Scientist: The target is a gammaproteobacterial transketolase, possibly just one domain of it: MERTPDQVKEIARGGYVLKDSGGKPDIILIATGSEMEITLQAAEKLAGEGRNVRVVSLPSTDIFDAQDEEYRESVLPSNVAARVRWKQVLPITGTSMLV

The starting antibody Fv, with each chain numbered sequentially, is: VH: QVQLQQSGADLVRPGASVKLSCTASGFTSTKYGIHWVKQRPEQGLEWIGRIFPDTGDTKYAPKFQDKATLTADTSSNTAYLQLSSLTSEDTAVYYCGRERHDGSWGQGTTLTVSS VL: DIVMTQSQKLMSTSVGDRVSITCKASQIIHVNLAWYQQKPGQSPKPLIYLASTRHTGVPDRFTGSGSGTDFTLTINNVQSDDLADYFCLQGYSTPLTFGAGTKLELK

Predicted complex (target, then binder):
């Protein structure tokens, strides 16, 4: 998947929005590396069902957690409870496995 | 270059409500927050809260949770700060600003609450 | 809440001097600290973000340093135009919090 210039700069921040639906997402899918293709396929299926889906790439939790509050909330808003992380348990409120 | 233009000075009576505005000129990305700050000479600078205009998501300082309401209208590139149940403690200069890398602030709105 | 302490409330200096203004966070904030300049009757102007990065148009005699909890704004070759109040702001955890400010005045 080709990244925008802004996404390239945001890779260094440890986590970034790879694909978004506009407005507030209903569900956030979180992935890195080899999990990304499966996650994007799940996102496409959920979007076809009318869900507002955000896909977040999270290559480094340590770097991401050190970012400012505004950036962290812009990527992983605390008021979205439906979050799915492939093969990893992410103890953020309300996380569940959808795929 | 984004510039923030705030509404003019206002004089209001205690118990009333007021709605202050902050309009961005130039292109704005709605993925950044608009922050609101209160300044009084004896109390310094106090962060009120932040809104993401694209989602309407807000965070408030606990001190302002029951005093302030942040809204935004993306069609007009305007963010709003509503202050309710005004008292003399609400007399201040209020700033809007964008935090990330831009750091720009509006010119400020002086609110005077006087009986 | 993260308390931002600027222990120097007032600093007297002379044109040409080097001045260091300090700010200490009560918790680790990494590099999520900004510096602002404010002159009477004006809105705060951004100087430094991410502890050490100058905003566009800020003279290079202003430098920021530090990480974690201890931060410094250094003004080299102070000019009369630099006489103002200086505030730090942490952007790491809500509520975002400001230091009480340091006033720089000419001797």
């Amino acid at each position: 998947m080709e990244r925008t210039p802004d996404q390239v700069k945001e890779i260094a921040r440890g986590g970034y929005v790879l694909k978004d639906s506009g407005g507030k997402p209903d569900i956030i899918l979180i992935a890195t590396g080899s999990e990304m293709e499966i996650t994007l396929q799940a996102a496409e299926k959920l979007a076809g069902e009318g869900r507002n889906v955000r896909v977040v790439s999270l290559p480094s939790t340590d770097i991401f957690d050190a970012q400012d509050e505004e950036y962290r909330e812009s990527v992983l808003p605390s008021n979205v409870a439906a979050r799915v992380r492939w093969k990893q348990v992410l103890p953020i409120t309300g996380t569940s496995m959808l795929v | 270059q984004v510039q923030l233009q705030q509404s003019g000075a206002d004089l209001v009576r205690p118990g009333a409500s007021v709605k202050l505005s902050c309009t961005a000129s130039g292109f704005t990305s709605t993925k950044y927050g608009i922050h609101w700050v209160k300044q009084r000479p004896e109390q310094g600078l106090e962060w009120i809260g932040r809104i993401f205009p694209d989602t309407g998501d807000t965070k408030y300082a606990p001190k302002f949770q029951d005093k302030a309401t942040l809204t935004a209208d993306t069609s007009s590139n305007t963010a709003y700060l509503q202050l309710s149940s005004l008292t003399s403690e609400d007399t201040a200069v209020y700033y809007c600003g964008r935090e990330r890398h831009d750091g720009s602030w509006g010119q400020g709105t002086t609110l005077t609450v006087s009986s | 809440d993260i308390v931002m302490t600027q222990s120097q409330k007032l600093m007297s200096t002379s044109v040409g001097d080097r001045v260091s203004i300090t700010c200490k966070a009560s918790q680790i904030i990494h590099v999520n600290l900004a510096w602002y300049q404010q002159k009477p009757g004006q809105s705060p102007k951004p100087l430094i973000y991410l502890a050490s990065t100058r905003h566009t148009g800020v003279p290079d005699r202003f430098t920021g340093s530090g990480s974690g909890t201890d931060f410094t704004l250094t003004i080299n070759n102070v000019q009369s135009d630099d006489l103002a109040d200086y505030f730090c702001l942490q952007g790491y955890s809500t509520p975002l919090t400001f230091g009480a400010g340091t006033k720089l005045e000419l001797k």

Where does it sit?

Colleague: All structures and binding effects here are computed, not measured. It covers an acidic, largely helical stretch of the target, from D65 to S74. Heavy R50 and K59 form salt bridges with E69, heavy H35 and the backbone of heavy G33 hydrogen-bond to E70, and heavy F52 lies across E70, E73 and S74. Light N32 and Y92 hydrogen-bond to the target's backbone around A66.

Scientist: What does light N32H/T94R do?

Colleague: This mutant is a far poorer predicted binder. Light N32 hydrogen-bonds to the backbone of target A66 and D68, and light T94 rests against E69. Larger side chains may not fit there, but the mutant has no reliable pose to show it.

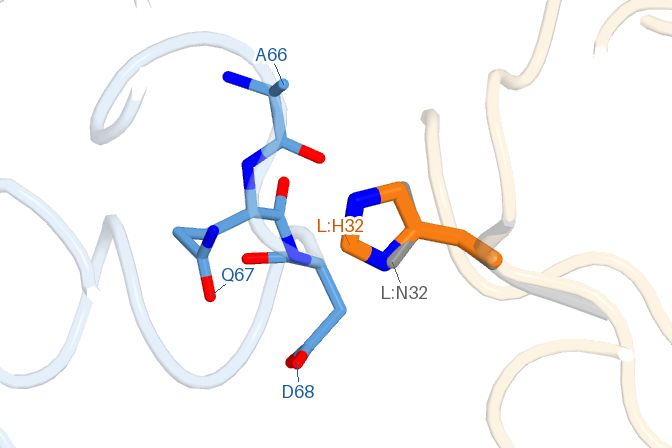
Light N32H overlaid on the starting pose near target A66, Q67 and D68, with the old side chain gray, the new one orange and the target blue. Throughout, dashed lines are the polar contacts of just the one model drawn; the description keeps to bonds found in a majority of the models.

Scientist: And heavy D54Q with light G91S?

Colleague: Predicted affinity rises, making this the incumbent. Heavy D54 only grazes target G23, whereas the longer, neutral glutamine hydrogen-bonds to the backbone of G22. Light S91 keeps glycine's backbone bond to E69. Shedding a negative charge may help against an acidic site, though either swap could be responsible.

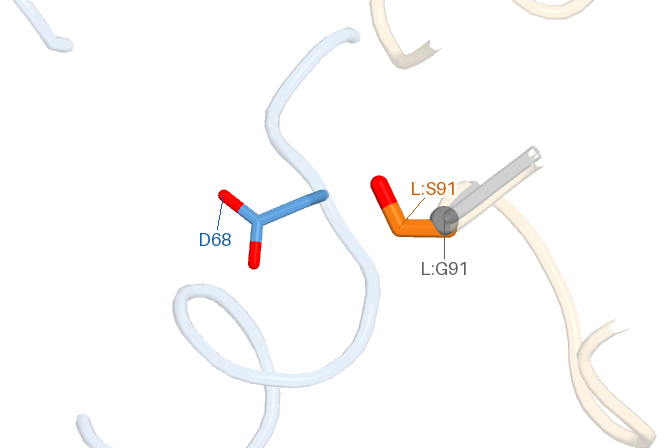
Light G91S beside target D68.

Scientist: What about heavy G33T/F52L/T55V?

Colleague: It is predicted to impair binding severely, and no dependable pose emerges. In the incumbent, these positions meet target E70, the E73–S74 surface and K24. Threonine might crowd E70, and leucine lacks the flat ring, but the swaps can't be separated.

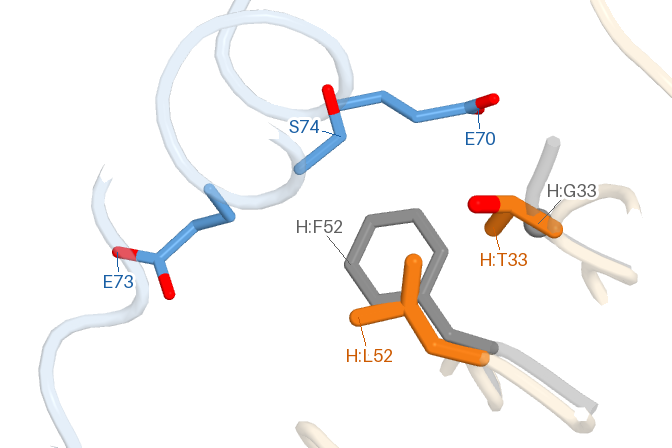
Heavy F52L and G33T overlaid on the incumbent's pose, with target E70, E73 and S74.

Scientist: Suppose we take heavy G33Y/D57Y with light Y92F?

Colleague: The modelled interaction gets much weaker. Heavy Y33 touches target E70 but loses the backbone bond, and heavy F52 loses its packing, suggesting that the new rings crowd it. Heavy Y57 gives up the K24 salt bridge and N79 hydrogen bond while bonding to S78. Light F92, lacking the hydroxyl, no longer bonds to D65's backbone.

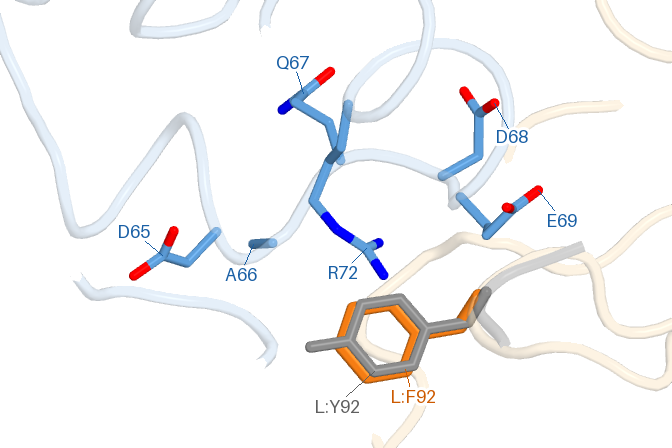
Light Y92F with target D65 through E69 and R72.

Scientist: How does heavy K31R/D57N fare?

Colleague: Predicted affinity is essentially unchanged, so the incumbent stays. Heavy K31 hardly reaches the target, while arginine forms a salt bridge with E10, leans on V17 and hydrogen-bonds to S74. Heavy N57 gives up the K24 salt bridge and bonds to E73 instead of N79, which the backbone of heavy T55 picks up. The gains and losses may cancel.

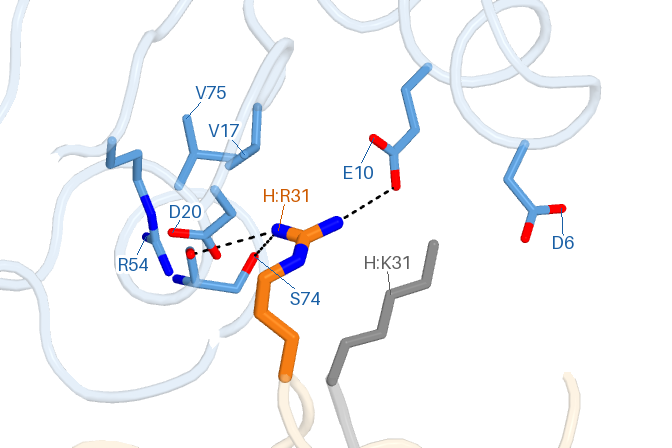
Heavy K31R among target residues including E10, V17 and S74.

Scientist: What happens with heavy H35K/R50Y/R100H?

Colleague: It is predicted to destabilize the complex greatly, leaving the pose uncertain. It replaces the residues that hydrogen-bond to target E70, pair with E69 and lie against E70 and Y71. Tyrosine cannot reproduce heavy R50's salt bridge, which is one plausible cost.

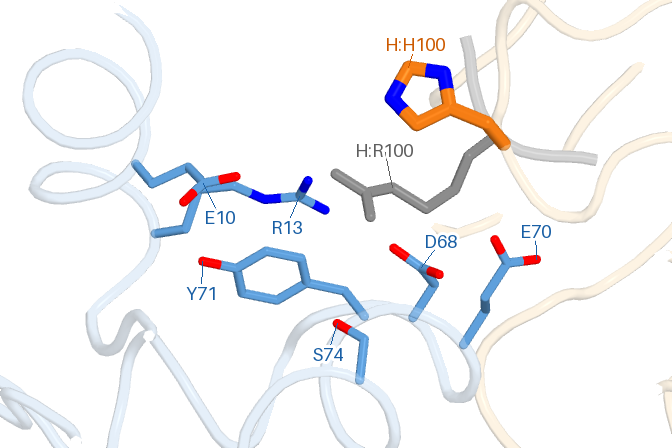
Heavy R100H overlaid on the incumbent's pose near target R13, D68, E70 and Y71.

Scientist: And heavy G33D/K59E?

Colleague: Predicted affinity falls steeply. Heavy G33 bonds to target E70 and heavy K59 pairs with E73, so both swaps put carboxylates beside carboxylates. Repulsion is a reasonable inference, though there is no trustworthy pose to inspect.

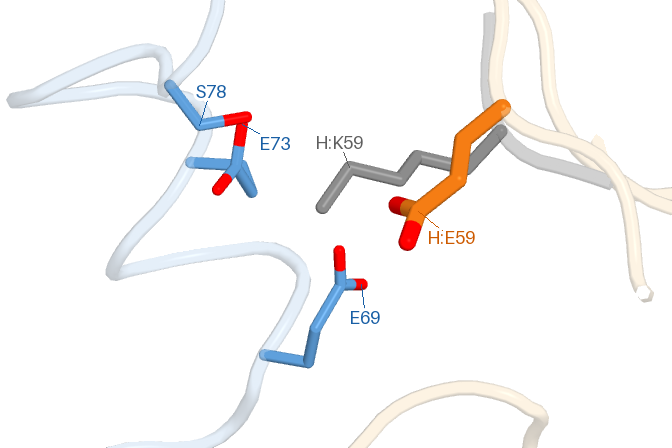
Heavy K59E overlaid on the incumbent's pose, with target E69, E73 and S78.

Scientist: What of heavy D57E/E99R with light N32D?

Colleague: That is a poorer predicted binder. Heavy R99 forms salt bridges with target D68 and E70, where glutamate made little contact. But heavy E57 loses the K24 bridge and sits near E73, while light D32 loses the A66 bond and brings its charge beside D68. Light Y92's bond to D65 also goes. These costs seem to outweigh the new pairing.

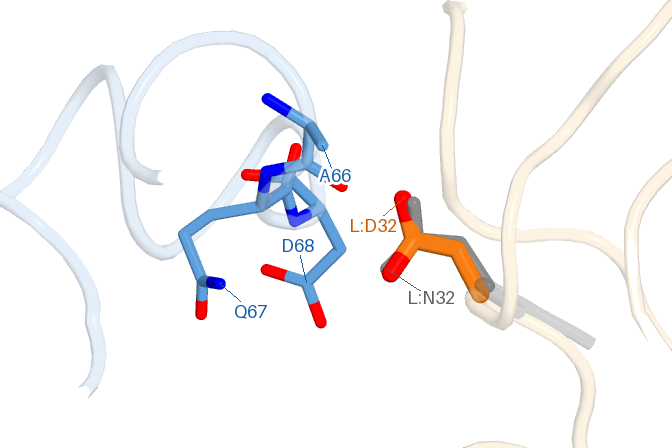
Light N32D with target A66, Q67 and D68.

Scientist: How about heavy Y32K/R100K?

Colleague: The modelled interaction weakens sharply, and the antibody shifts position. Heavy 32 only brushes target E70 either way. Heavy K100 gains a salt bridge to D68 but loses arginine's contact with E70 and Y71. That packing may matter, even though arginine sits near the like-charged target R13.

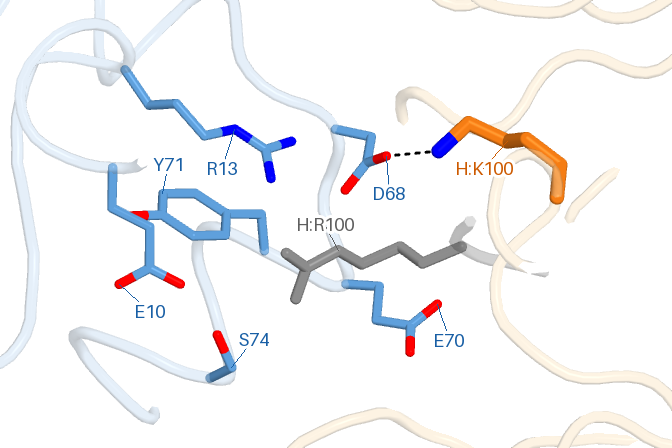
Heavy R100K near target R13, D68, E70 and Y71.

Scientist: And light N32D/Y92L?

Colleague: It is a much poorer predicted binder, with no convincing pose. Both original side chains hydrogen-bond to backbone in the target's D65–D68 stretch. Aspartate lacks asparagine's amide donor, and leucine has neither ring nor hydroxyl, so that hold probably loosens.

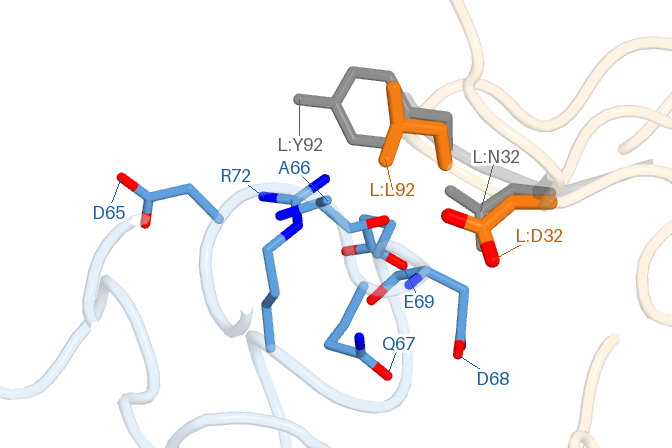
Light Y92L and N32D overlaid on the incumbent's pose, with target D65 through E69 and R72.

Scientist: What does heavy Y32H/G33L give?

Colleague: A large fall in predicted affinity. Heavy H32 stays as marginal as the tyrosine. Heavy L33 keeps the backbone bond to target E70 and adds side-chain contact, yet heavy H35 loses its E70 bond and heavy R100 leaves Y71. Leucine's bulk may disturb its neighbours.

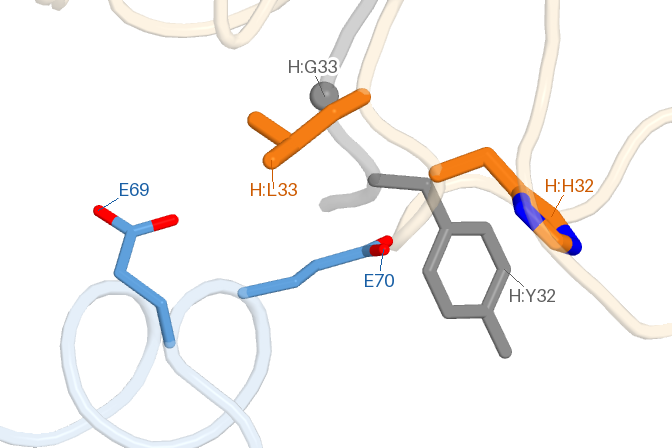
Heavy G33L and Y32H beside target E69 and E70.

Scientist: And heavy K31R/G33A/D57N?

Colleague: This is predicted to improve binding and becomes the incumbent. Heavy R31 again reaches target E10, V17 and S74, and heavy N57 bonds to E73. Heavy A33 nestles against E70 in place of glycine's backbone bond. Heavy R50 gains a bridge to E73, while heavy Q54 loses its G22 bond. Since K31R/D57N alone makes little difference, alanine appears decisive in this setting, perhaps because a methyl fills space without crowding.

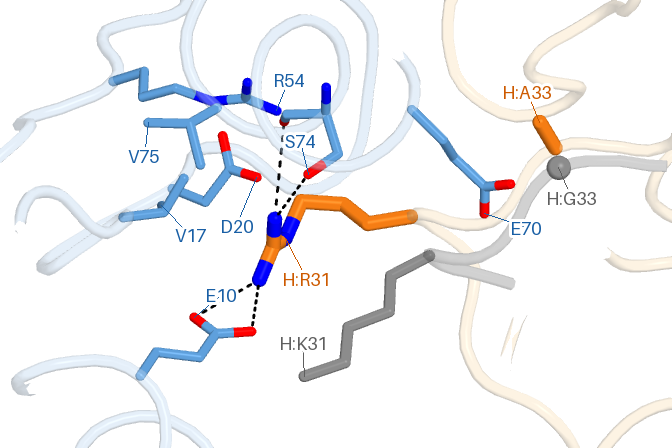
Heavy K31R and G33A with target residues including E10, V17, E70 and S74.

Scientist: What about heavy F52M/P53I with light H30N?

Colleague: Predicted affinity holds about level, and the incumbent remains. Methionine covers target E70, E73 and S74 as the ring does, and heavy 53 makes no lasting contact either way. Light N30 still touches A66 and adds a bond to its backbone. Heavy Q54 gains bonds to target D20, G23 and R54, but heavy R50 loses its E73 bridge, possibly offsetting them.

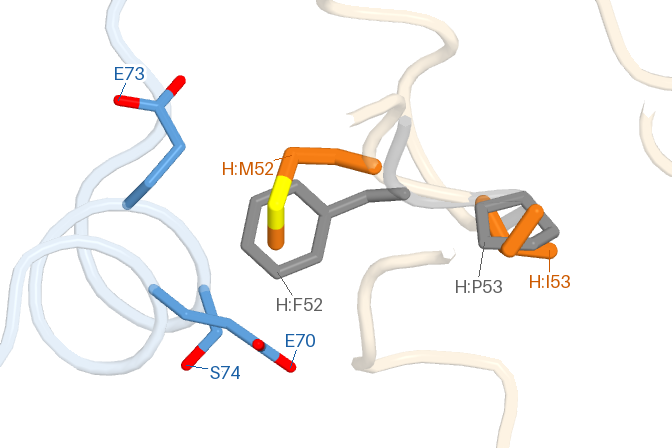
Heavy F52M and P53I with target E70, E73 and S74.

Scientist: And heavy F52S/T55S/N57L?

Colleague: It is predicted to destabilize the complex badly, and the pose moves. The serines lose hold of the target's E70–S74 surface and of K24 and N79, while leucine cannot make asparagine's bond to E73. Heavy R50's E73 bridge goes too. The loop seems left with too little to grip.

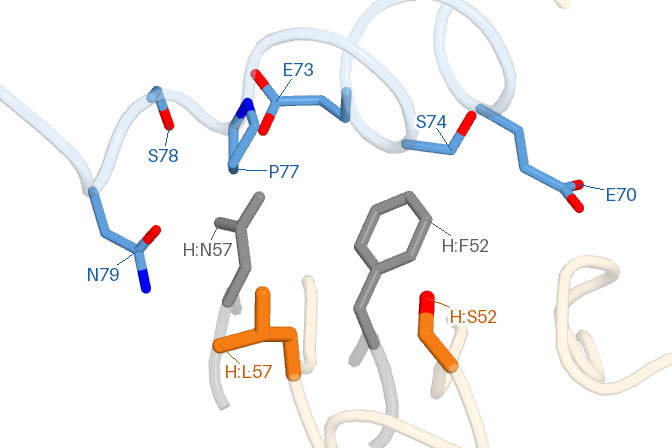
Heavy N57L and F52S near target E70, E73, S74 and N79.

Scientist: How does heavy R31G/F52W do?

Colleague: The modelled interaction becomes far weaker. Glycine forfeits arginine's contacts with target E10, V17 and S74, while tryptophan touches the same residues as phenylalanine. The visible loss is at heavy 31, but lysine managed there with little contact, so tryptophan's bulk may contribute.

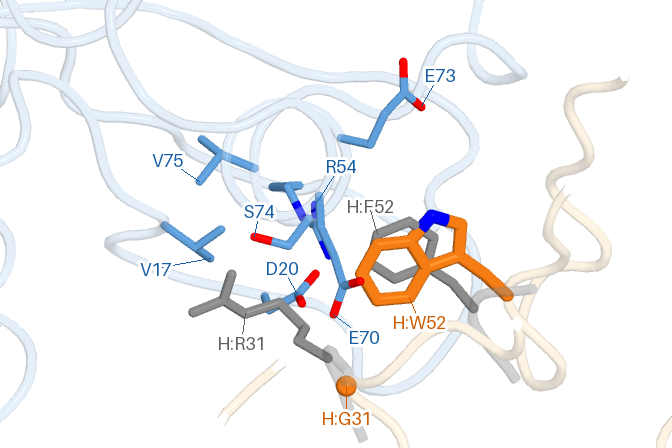
Heavy F52W and R31G with target residues including V17, E70, E73 and S74.

Scientist: What about heavy R50L with light Y92R?

Colleague: Predicted affinity drops drastically, and the pose is unresolved. Leucine cannot maintain heavy R50's bridges to target E69 and E73, and arginine may fit poorly where light Y92 rests on A66 and bonds to D65's backbone.

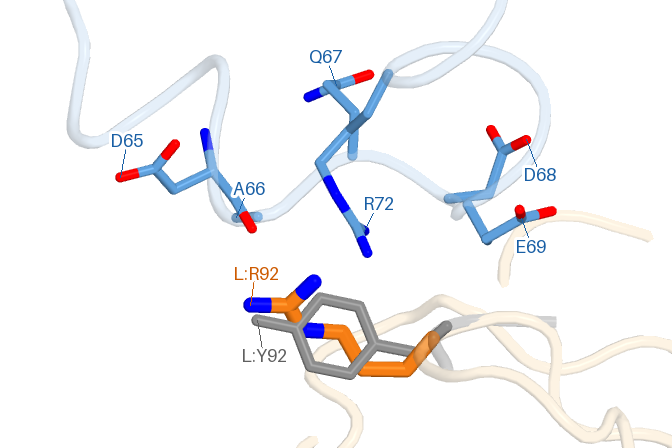
Light Y92R overlaid on the incumbent's pose, with target D65 through E69 and R72.

Scientist: Which design comes out best overall?

Colleague: The one carrying heavy K31R/G33A/D54Q/D57N and light G91S. It is a far better predicted binder than the start, with a confidently modelled interface: VH: QVQLQQSGADLVRPGASVKLSCTASGFTSTRYAIHWVKQRPEQGLEWIGRIFPQTGNTKYAPKFQDKATLTADTSSNTAYLQLSSLTSEDTAVYYCGRERHDGSWGQGTTLTVSS VL: DIVMTQSQKLMSTSVGDRVSITCKASQIIHVNLAWYQQKPGQSPKPLIYLASTRHTGVPDRFTGSGSGTDFTLTINNVQSDDLADYFCLQSYSTPLTFGAGTKLELK

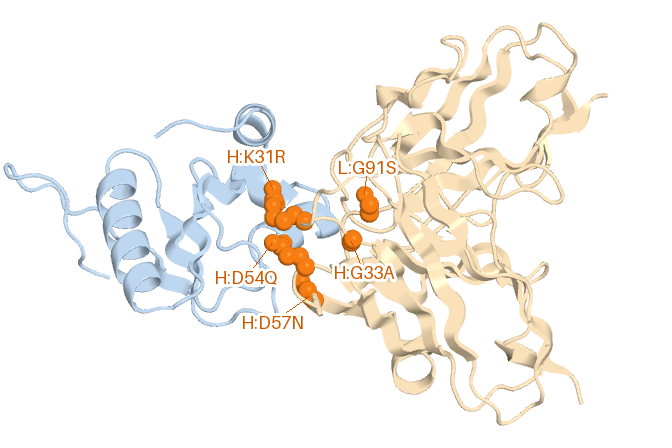
The final complex, with the target pale blue, the antibody pale orange and the changed side chains as orange spheres.

Scientist: So what does this target want?

Colleague: The predictions favor meeting its glutamates with well-placed positive charges and hydrogen-bond donors: heavy R50 for E69 and E73, heavy H35 for E70 and heavy R31 for E10, with neutral amides at heavy 54 and 57. They favor small alanine at heavy 33 and arginine at heavy 100 against E70, and phenylalanine, or possibly methionine, at heavy 52. Light N32 and Y92 supply the donors for the backbone around A66.

They disfavor new carboxylates facing the acidic stretch, anything larger than alanine at heavy 33, and stripping the contacts from heavy 52 through 57. Most of that evidence comes from combined swaps, so individual blame is uncertain. Even a new salt bridge need not raise predicted affinity when existing packing and hydrogen bonds are lost with it.